# Fitting a minibinder to an LVIVD repeat protein

How does a small helical protein cover a surface where greasy side chains lie among charged and polar ones? Burying nonpolar atoms is generally favorable, but polar groups that lose their water need new partners. This site on an LVIVD repeat protein from Cytophagales poses that problem to a 65-residue minibinder. All structures and binding outcomes here are computed, not measured.

Target sequence: MNRPTNFLLALLLVGTFLTGCMGPDEDEQPFREYYRPVYAAEQLAYRIQVQPARTLQNPGRIYVKDHLLIINERFKGFHLIDNSDPANPQPLLFLEVPGAGNMAMQGSFMYVDNMTDLLTLDLSNLQDIREVNRQKGVFDGRQNYPPMRNVAFECVDPKRGVVVGWEKADMPGKGYECFR

Starting binder: MKKFSEEEVMLIPAFLQDEDGLDDEIVDDVEEVALNGDEEELKEVFKKYGLDYDRYMKKVKEVLK

In silico complex, binder last:
């Protein structure tokens, strides 16, 4: 049999390539992480509480002021630690500040983000921490997205309350609609 | 020589996270410059990361009046 086989084999290879392997340019997963909002009632979200020291979880930014070590627990508040002896740090308390991620200190005054507000606390007496100022709405809009880029997230439903934080979650099988 | 107030040092990283969702490493780098440097150094680190210095600092100043 004279071999049109080279011709037929070439046509089969070309046909196989064209019909079987080149689907639409389907994008790879554009996001490595998925988050969902954590909701609370508004009155709870804007309430500051001093709590006993506890195990550090989800550490955020770290601050040092004199002998005080302050560690953000993202969206939850701050761990205050006596670091007078760096070889033997002593946990003092957990300052619950819903939505918190940033702080600064001047003297005994601590500036923190509580949800959408800029809060000033007087830390001169750790047994009696006082709110001495609150500037409302400084961070308006932050509740609409997680504070990370290149993430997918469950879209915010305002009927469920205010968003006090974001938690990592598994990507839903149906996919996602919100991202940043 | 002008330094930033403690309120400015707090607000800059907060707005960077809110507006641009930048990674903690970038936010920390900018915050360190705000804490320890001057305005020209802060402009340089904003330029390094493609950030709009005037837009952010206008927002910060409006908050602090």
């Amino acid at each position: 049999m004279n071999r049109p086989t080279n011709f037929l084999l070439a046509l089969l290879l070309v046909g196989t390539f064209l019909t079987g392997c080149m689907g639409p340019d389907e994008d790879e997963q554009p996001f490595r992480e998925y988050y969902r909002p954590v909701y609370a009632a508004e009155q709870l979200a804007y309430r500051i509480q001093v709590q006993p020291a506890r195990t550090l979880q989800n550490p955020g930014r770290i601050y040092v002021k004199d002998h005080l070590l302050i560690i953000n627990e993202r969206f939850k508040g701050f761990h205050l630690i006596d670091n007078s002896d760096p070889a033997n740090p002593q946990p003092l308390l957990f300052l619950e500040v819903p939505g918190a991620g940033n702080m600064a200190m001047q003297g005994s005054f601590m500036y923190v983000d509580n949800m959408t507000d800029l809060l000033t606390l007087d830390l001169s007496n750790l047994q009696d921490i006082r709110e001495v100022n609150r500037q409302k709405g400084v961070f308006d809009g932050r509740q609409n997205y997680p504070p990370m880029r290149n993430v997918a997230f469950e879209c915010v439903d305002p009927k469920r309350g205010v968003v006090v934080g974001w938690e990592k979650a598994d990507m839903p099988g149906k996919g996602y609609e919100c991202f940043r | 020589m002008k330094k930033f107030s403690e309120e400015e040092v707090m607000l800059i990283p907060a707005f960077l996270q809110d507006e641009d969702g930048l990674d903690d490493e970038i936010v920390d780098d900018v915050e360190e410059v705000a804490l320890n440097g001057d305005e020209e150094e802060l402009k340089e680190v904003f330029k390094k990361y493609g950030l709009d210095y005037d837009r952010y600092m206008k927002k910060v100043k409006e908050v602090l009046k």

Each trial mutates the best design so far, initially the starting binder, and is compared with it.

## Trial 1: M10F and D18Y

In the binder's first helix, M10 lies in a target pocket that includes M103, A104, V112 and L118, while D18 forms a salt bridge with target R142. Could M10F and D18Y give a tighter hold? No, the predicted hold is looser, and both are dropped.

F10 trades target A104 for Y111, and Y18 hydrogen-bonds to target N102 and D113. These gains may not repay the lost salt bridge in this setting, but neither mutation is tested alone.

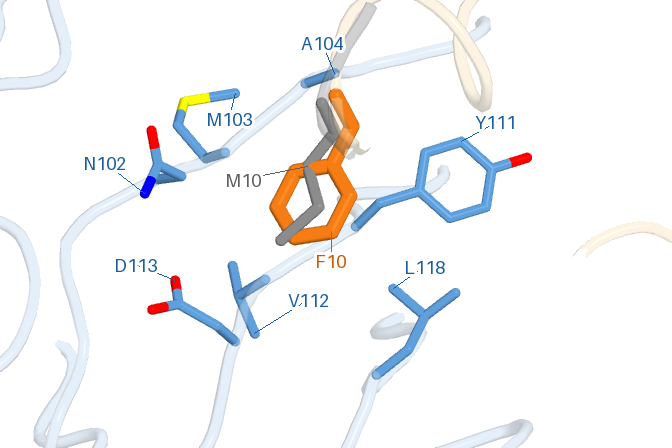
M10F beside target M103, Y111 and L118, with the old side chain gray, the new one orange and target residues blue. The close-ups each come from a single predicted structure, whose polar contacts are dashed; the description keeps to bonds found in a majority of the models.

## Trial 2: E6Y and A14L

Binder E6 rests against target M105, Q106 and Y111, and binder A14 against N102 and F139. What is expected of E6Y with A14L? Binding is likely to be greatly impaired, so the starting design stays.

The variant cannot be placed reliably on the target. Both side chains grow, so crowding is one possible cause.

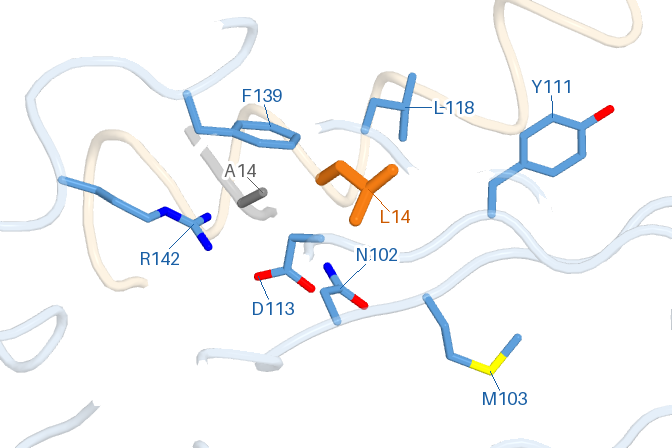
A14L near target N102, D113 and F139.

## Trial 3: E6K and D18Y

E6K reverses a binder charge beside target M105, Q106 and Y111, while D18Y removes the acid paired with target R142. Does this raise predicted binding? It doesn't; it lowers it sharply, and the pair is discarded.

No dependable arrangement emerges. Losing acids and adding lysine may suit this arginine-rich site poorly.

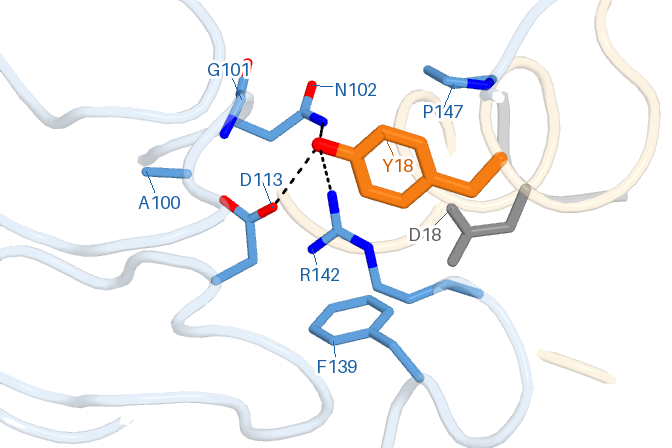
D18Y among target N102, D113, F139 and R142.

## Trial 4: F15G and D28E

Binder F15 covers target V138 and F139, and D28, in the second helix, pairs with target R61. Does the F15G, D28E variant lose affinity? Yes, a large loss is predicted, and the starting design remains.

Its position on the target is uncertain. Glycine removes a nonpolar ring and tends to destabilize helices, which makes it the likelier cause, though the longer acid may contribute.

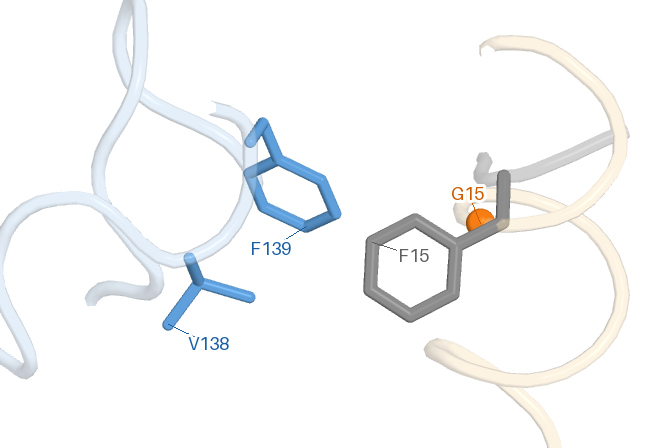
F15G next to target V138 and F139.

## Trial 5: D18E and D24T

Binder D18 and D24 form salt bridges with target R142 and R74, respectively. Could D18E and D24T tighten the hold? No, the modelled hold is far looser, and neither is kept.

The modelled complex is too uncertain to interpret. Threonine cannot form a salt bridge, and glutamate's extra length might misplace its charge.

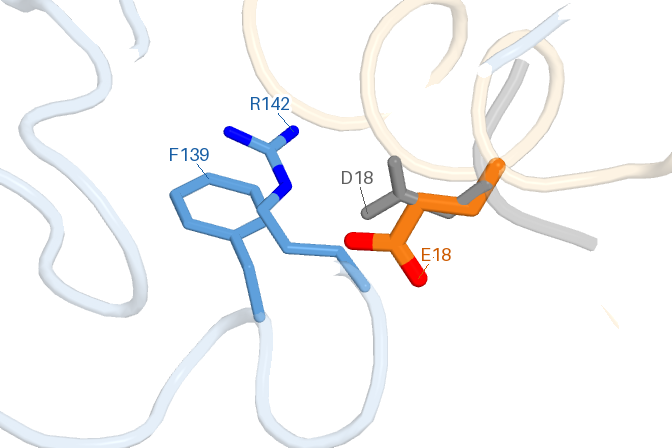
D18E, overlaid on the earlier design's pose, with target F139 and R142.

## Trial 6: P13L and D18Y

Binder P13 only grazes target R61 and N102, while D18 pairs with target R142. How should P13L with D18Y compare with the best design so far? Binding is predicted to improve, and both mutations carry forward.

L13 leans on target R61. Y18 hydrogen-bonds to target D113 and lies against F139 and R142. Since D18Y also appears in two unfavorable pairs, its partner seems to matter. Replacing proline may give a more regular helix that seats the tyrosine better.

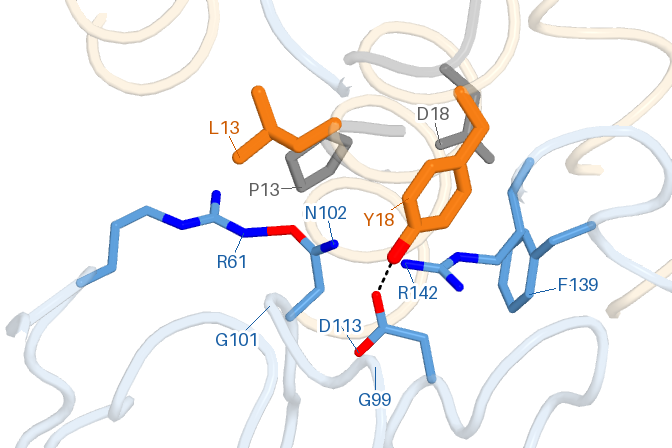
P13L and D18Y with target R61, D113, F139 and R142.

## Trial 7: L13A and E31R

Binder L13 touches target R61, and binder E31 forms a salt bridge with that same arginine. Do L13A and E31R raise computed binding? They do, and both join Y18 in the best design so far.

A13 just brushes target N102. R31 lies along target Y63 and R61, despite the latter's like charge. Elsewhere, binder Y18 gains a hydrogen bond to target N102, and binder D20 a salt bridge with target R149. A shift in seating may outweigh the repulsion.

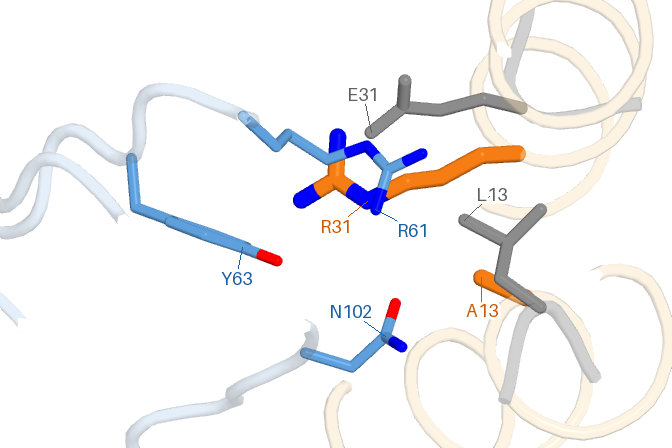
L13A and E31R near target R61, Y63 and N102.

## Trial 8: M10I and A13L

Binder M10 occupies the pocket around target M103, V112 and L118, while A13 scarcely reaches target N102. Do M10I and A13L cost affinity? Yes, predicted affinity falls steeply, and both are set aside.

No trustworthy binding geometry results. Leucine at position 13 is accommodated in trial 6, so suspicion falls on isoleucine, whose branch near the backbone may fit the pocket poorly. However, L13 could behave differently with R31 present.

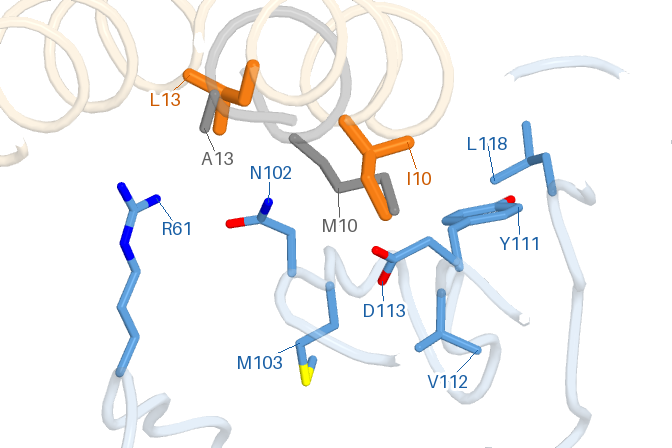
M10I and A13L with target R61, N102, M103 and L118.

## Trial 9: Q17I and L22W

Binder Q17 hydrogen-bonds to target N102, and the binder's loop residue L22 skims target P147 and R149. Could Q17I and L22W strengthen the grip? No, a much weaker grip is predicted, and neither is retained.

Where this variant sits is unclear. Isoleucine cannot supply the side-chain hydrogen bond, and tryptophan may be too bulky for the loop.

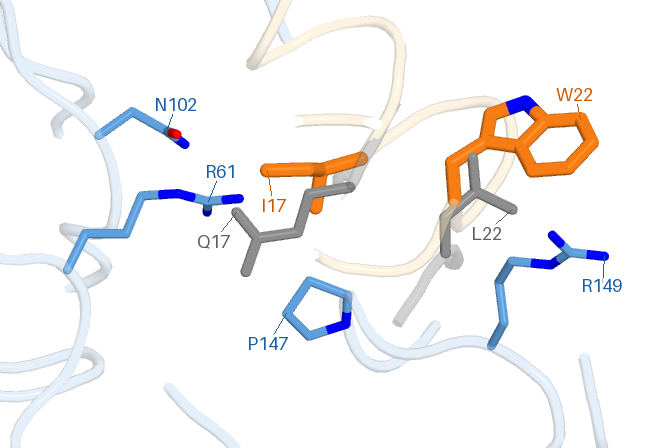
Q17I and L22W beside target N102, P147 and R149.

## Trial 10: Q17K and R55K

Q17K replaces the binder amide bonded to target N102, while R55K alters a fourth-helix residue with no lasting target contact. What is the expected effect? Binding is likely much worse, so the design is unchanged.

The variant has no reliable placement. Because R55K is a conservative change outside the interface, loss of the glutamine is the more plausible cause, as it may be in trial 9.

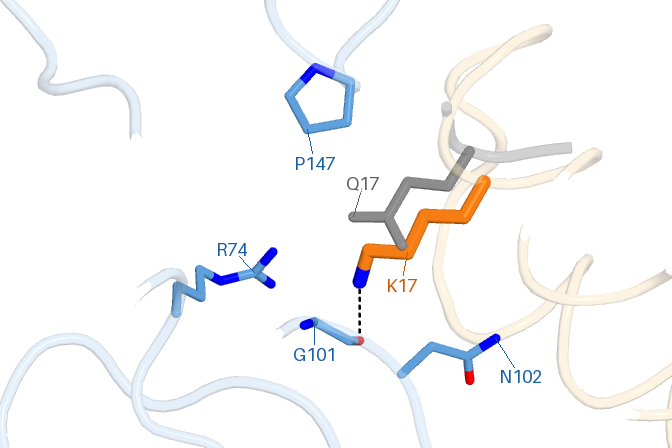
Q17K near target R74, G101 and N102.

## Trial 11: E6M and M10F

Binder E6 now makes only glancing contact with target K65, A104 and M105, and M10 still sits in the pocket around target M103 and L118. Do E6M and M10F raise predicted binding? They do, and both carry forward.

M6 settles against target A104, M105 and Q106. F10 gives up A104 but reaches the target's aromatic Y111 and F139. Binder R31 leaves target R61 and hydrogen-bonds to the M103 backbone, while binder D24 gains a salt bridge with R61. Better nonpolar packing and charge pairing probably both help. Given trial 1, any benefit of F10 seems to depend on its surroundings.

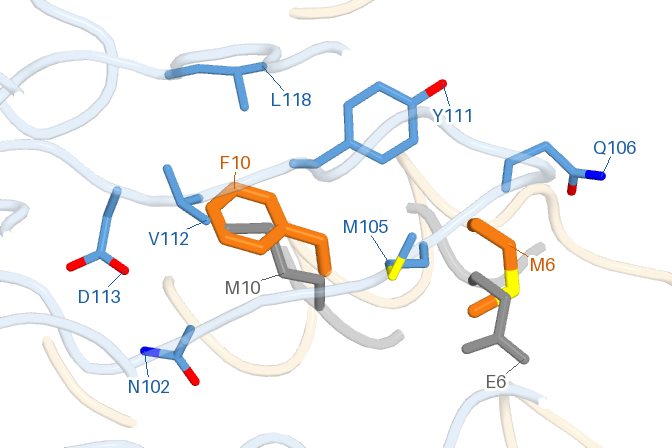
E6M and M10F with target M105, Q106, Y111 and L118.

## Trial 12: F10I and Y18F

Binder F10 spans the pocket from target Y111 to F139, and Y18 hydrogen-bonds to target N102 and D113. Does the F10I, Y18F variant lose affinity? Yes, the computed loss is large, and F10 and Y18 stay.

I10 no longer reaches target V112, D113 or F139. F18, lacking the hydroxyl, loses those hydrogen bonds and moves toward target G141 and Y145. An underfilled pocket and an untethered ring could each contribute.

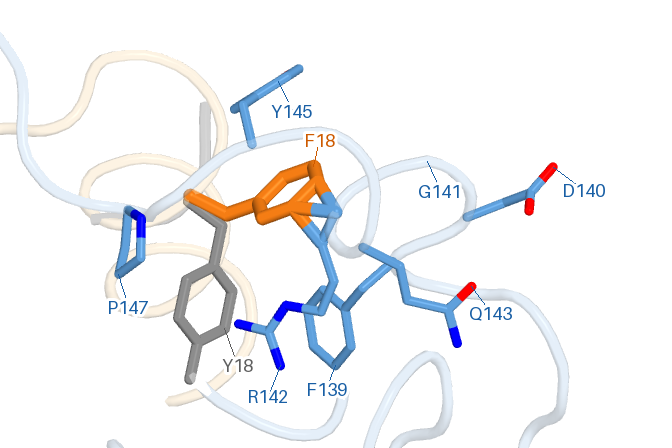
Y18F among target F139, G141, R142 and Y145.

## Trial 13: E7V and V63Q

Binder E7 lies against target Y111. Binder V63 touches target V138 and bonds through its backbone to Q135. Could E7V and V63Q give a tighter hold? No, the predicted hold stays similar, and neither is adopted.

The old contacts persist, and Q63 adds a hydrogen bond to target Q135. That bond may do little more than replace one to water.

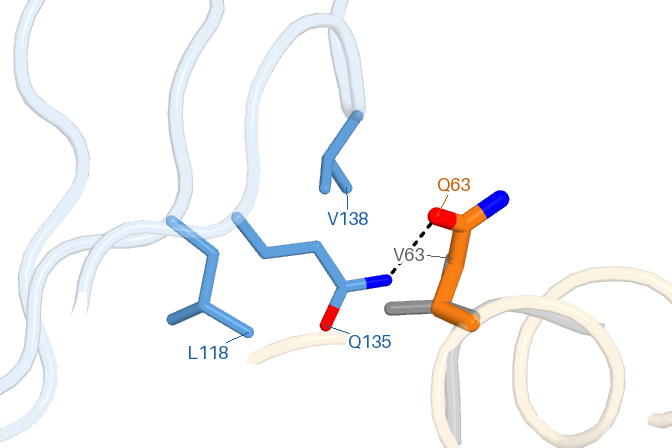
V63Q beside target L118, Q135 and V138.

## Trial 14: E7I and A14S

E7I changes the same binder neighbor of target Y111, and A14S adds a hydroxyl where alanine meets target N102 and F139. How is binding expected to compare? It is likely comparable, so the best design so far stands.

I7 still touches target Y111, while S14 keeps F139 but loses N102. Binder Q17 gains a hydrogen bond to target R61 as binder R31 loses its bond to M103. These small exchanges may cancel.

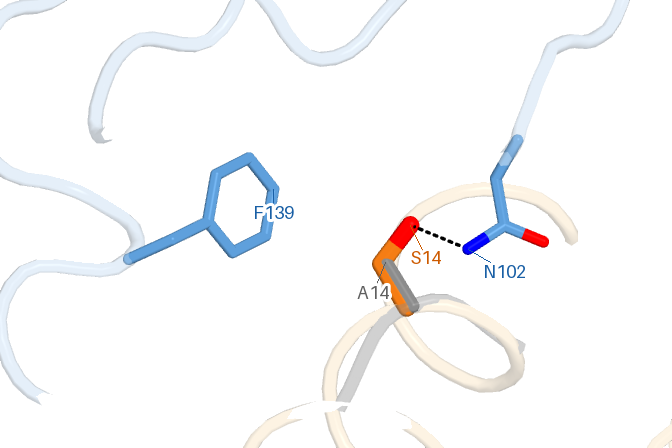
A14S next to target N102 and F139.

## Trial 15: M6Q and F10Y

Binder M6 covers target A104, M105 and Q106, and F10 fills the pocket beside target D113. Do M6Q and F10Y raise modelled binding? They don't; they lower it greatly and are discarded.

Q6 loses target A104. Y10 hydrogen-bonds to the side chain and backbone of target D113, but binder Y18 loses target P147 and binder R31 its bond to M103. Stripping water from the added polar groups may cost more than the new bonds return.

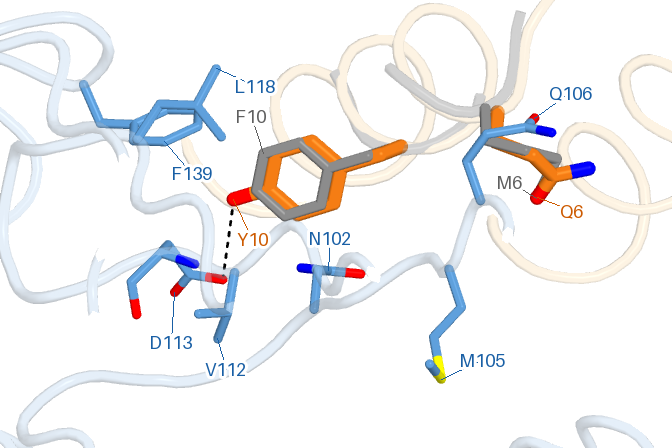
M6Q and F10Y with target M105, Q106, D113 and F139.

## Trial 16: A14N and R31S

Binder A14 sits against target N102 and F139, while R31 rests on target Y63 and bonds to the M103 backbone. Do A14N and R31S reduce affinity? Yes, predicted affinity drops, and neither is kept.

N14 hydrogen-bonds to target D113 and R142, but binder Q17 and Y18 lose their bonds to target N102, and Y18 its bond to D113. S31 makes no lasting contact. Asparagine may disrupt the existing polar network, while serine seems too short to replace arginine.

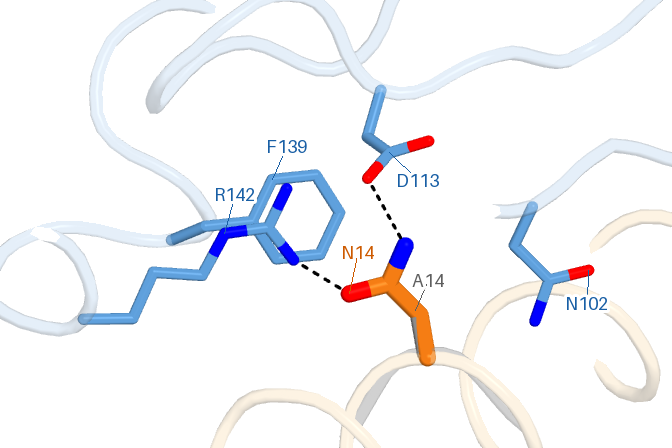
A14N near target N102, D113, F139 and R142.

## The design with E6M, M10F, P13A, D18Y and E31R

The best design overall comes from trial 11. It is predicted to bind far better than the starting binder, with a confidently modelled interface.

Final binder: MKKFSMEEVFLIAAFLQYEDGLDDEIVDDVREVALNGDEEELKEVFKKYGLDYDRYMKKVKEVLK

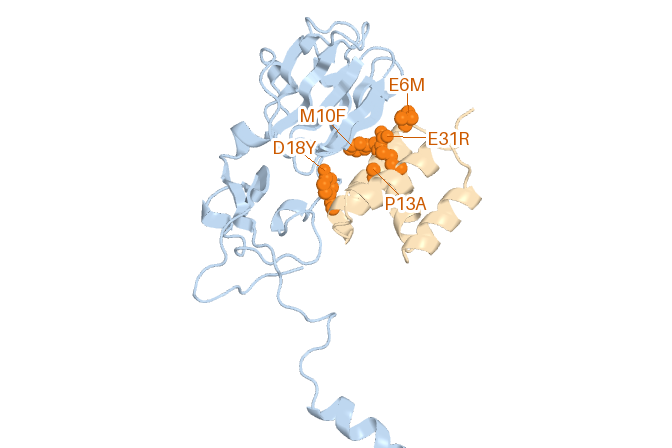
The whole final complex, with the target pale blue, the binder pale orange and side chains that differ from the start as orange spheres.

## What this target wants from a binder

Because mutations come in pairs, preferences at single positions are inferences. The predictions favor a first helix with a nonpolar face: methionine at binder position 6 over target A104 and M105, phenylalanine at 10 in the pocket, and L11 and F15 against target F139. Small residues suit positions 13 and 14. Beside that face, they favor glutamine at 17 and tyrosine at 18, which between them satisfy target N102 and D113.

On the second helix, the favored design keeps acids at 24 and 28 facing target R61, with D24 also reaching R74. Arginine at 31 extends to target Y63 and the M103 backbone. Binder positions 7 and 63 appear tolerant of the changes tried.

The predictions disfavor variants with isoleucine or tyrosine at 10; tyrosine, lysine or glutamine at 6; leucine or asparagine at 14; or glycine at 15. The same holds for those lacking the Q17 amide, the Y18 hydroxyl or the D24 charge. An added hydrogen bond is no guarantee of better predicted binding, especially when existing contacts are lost with it.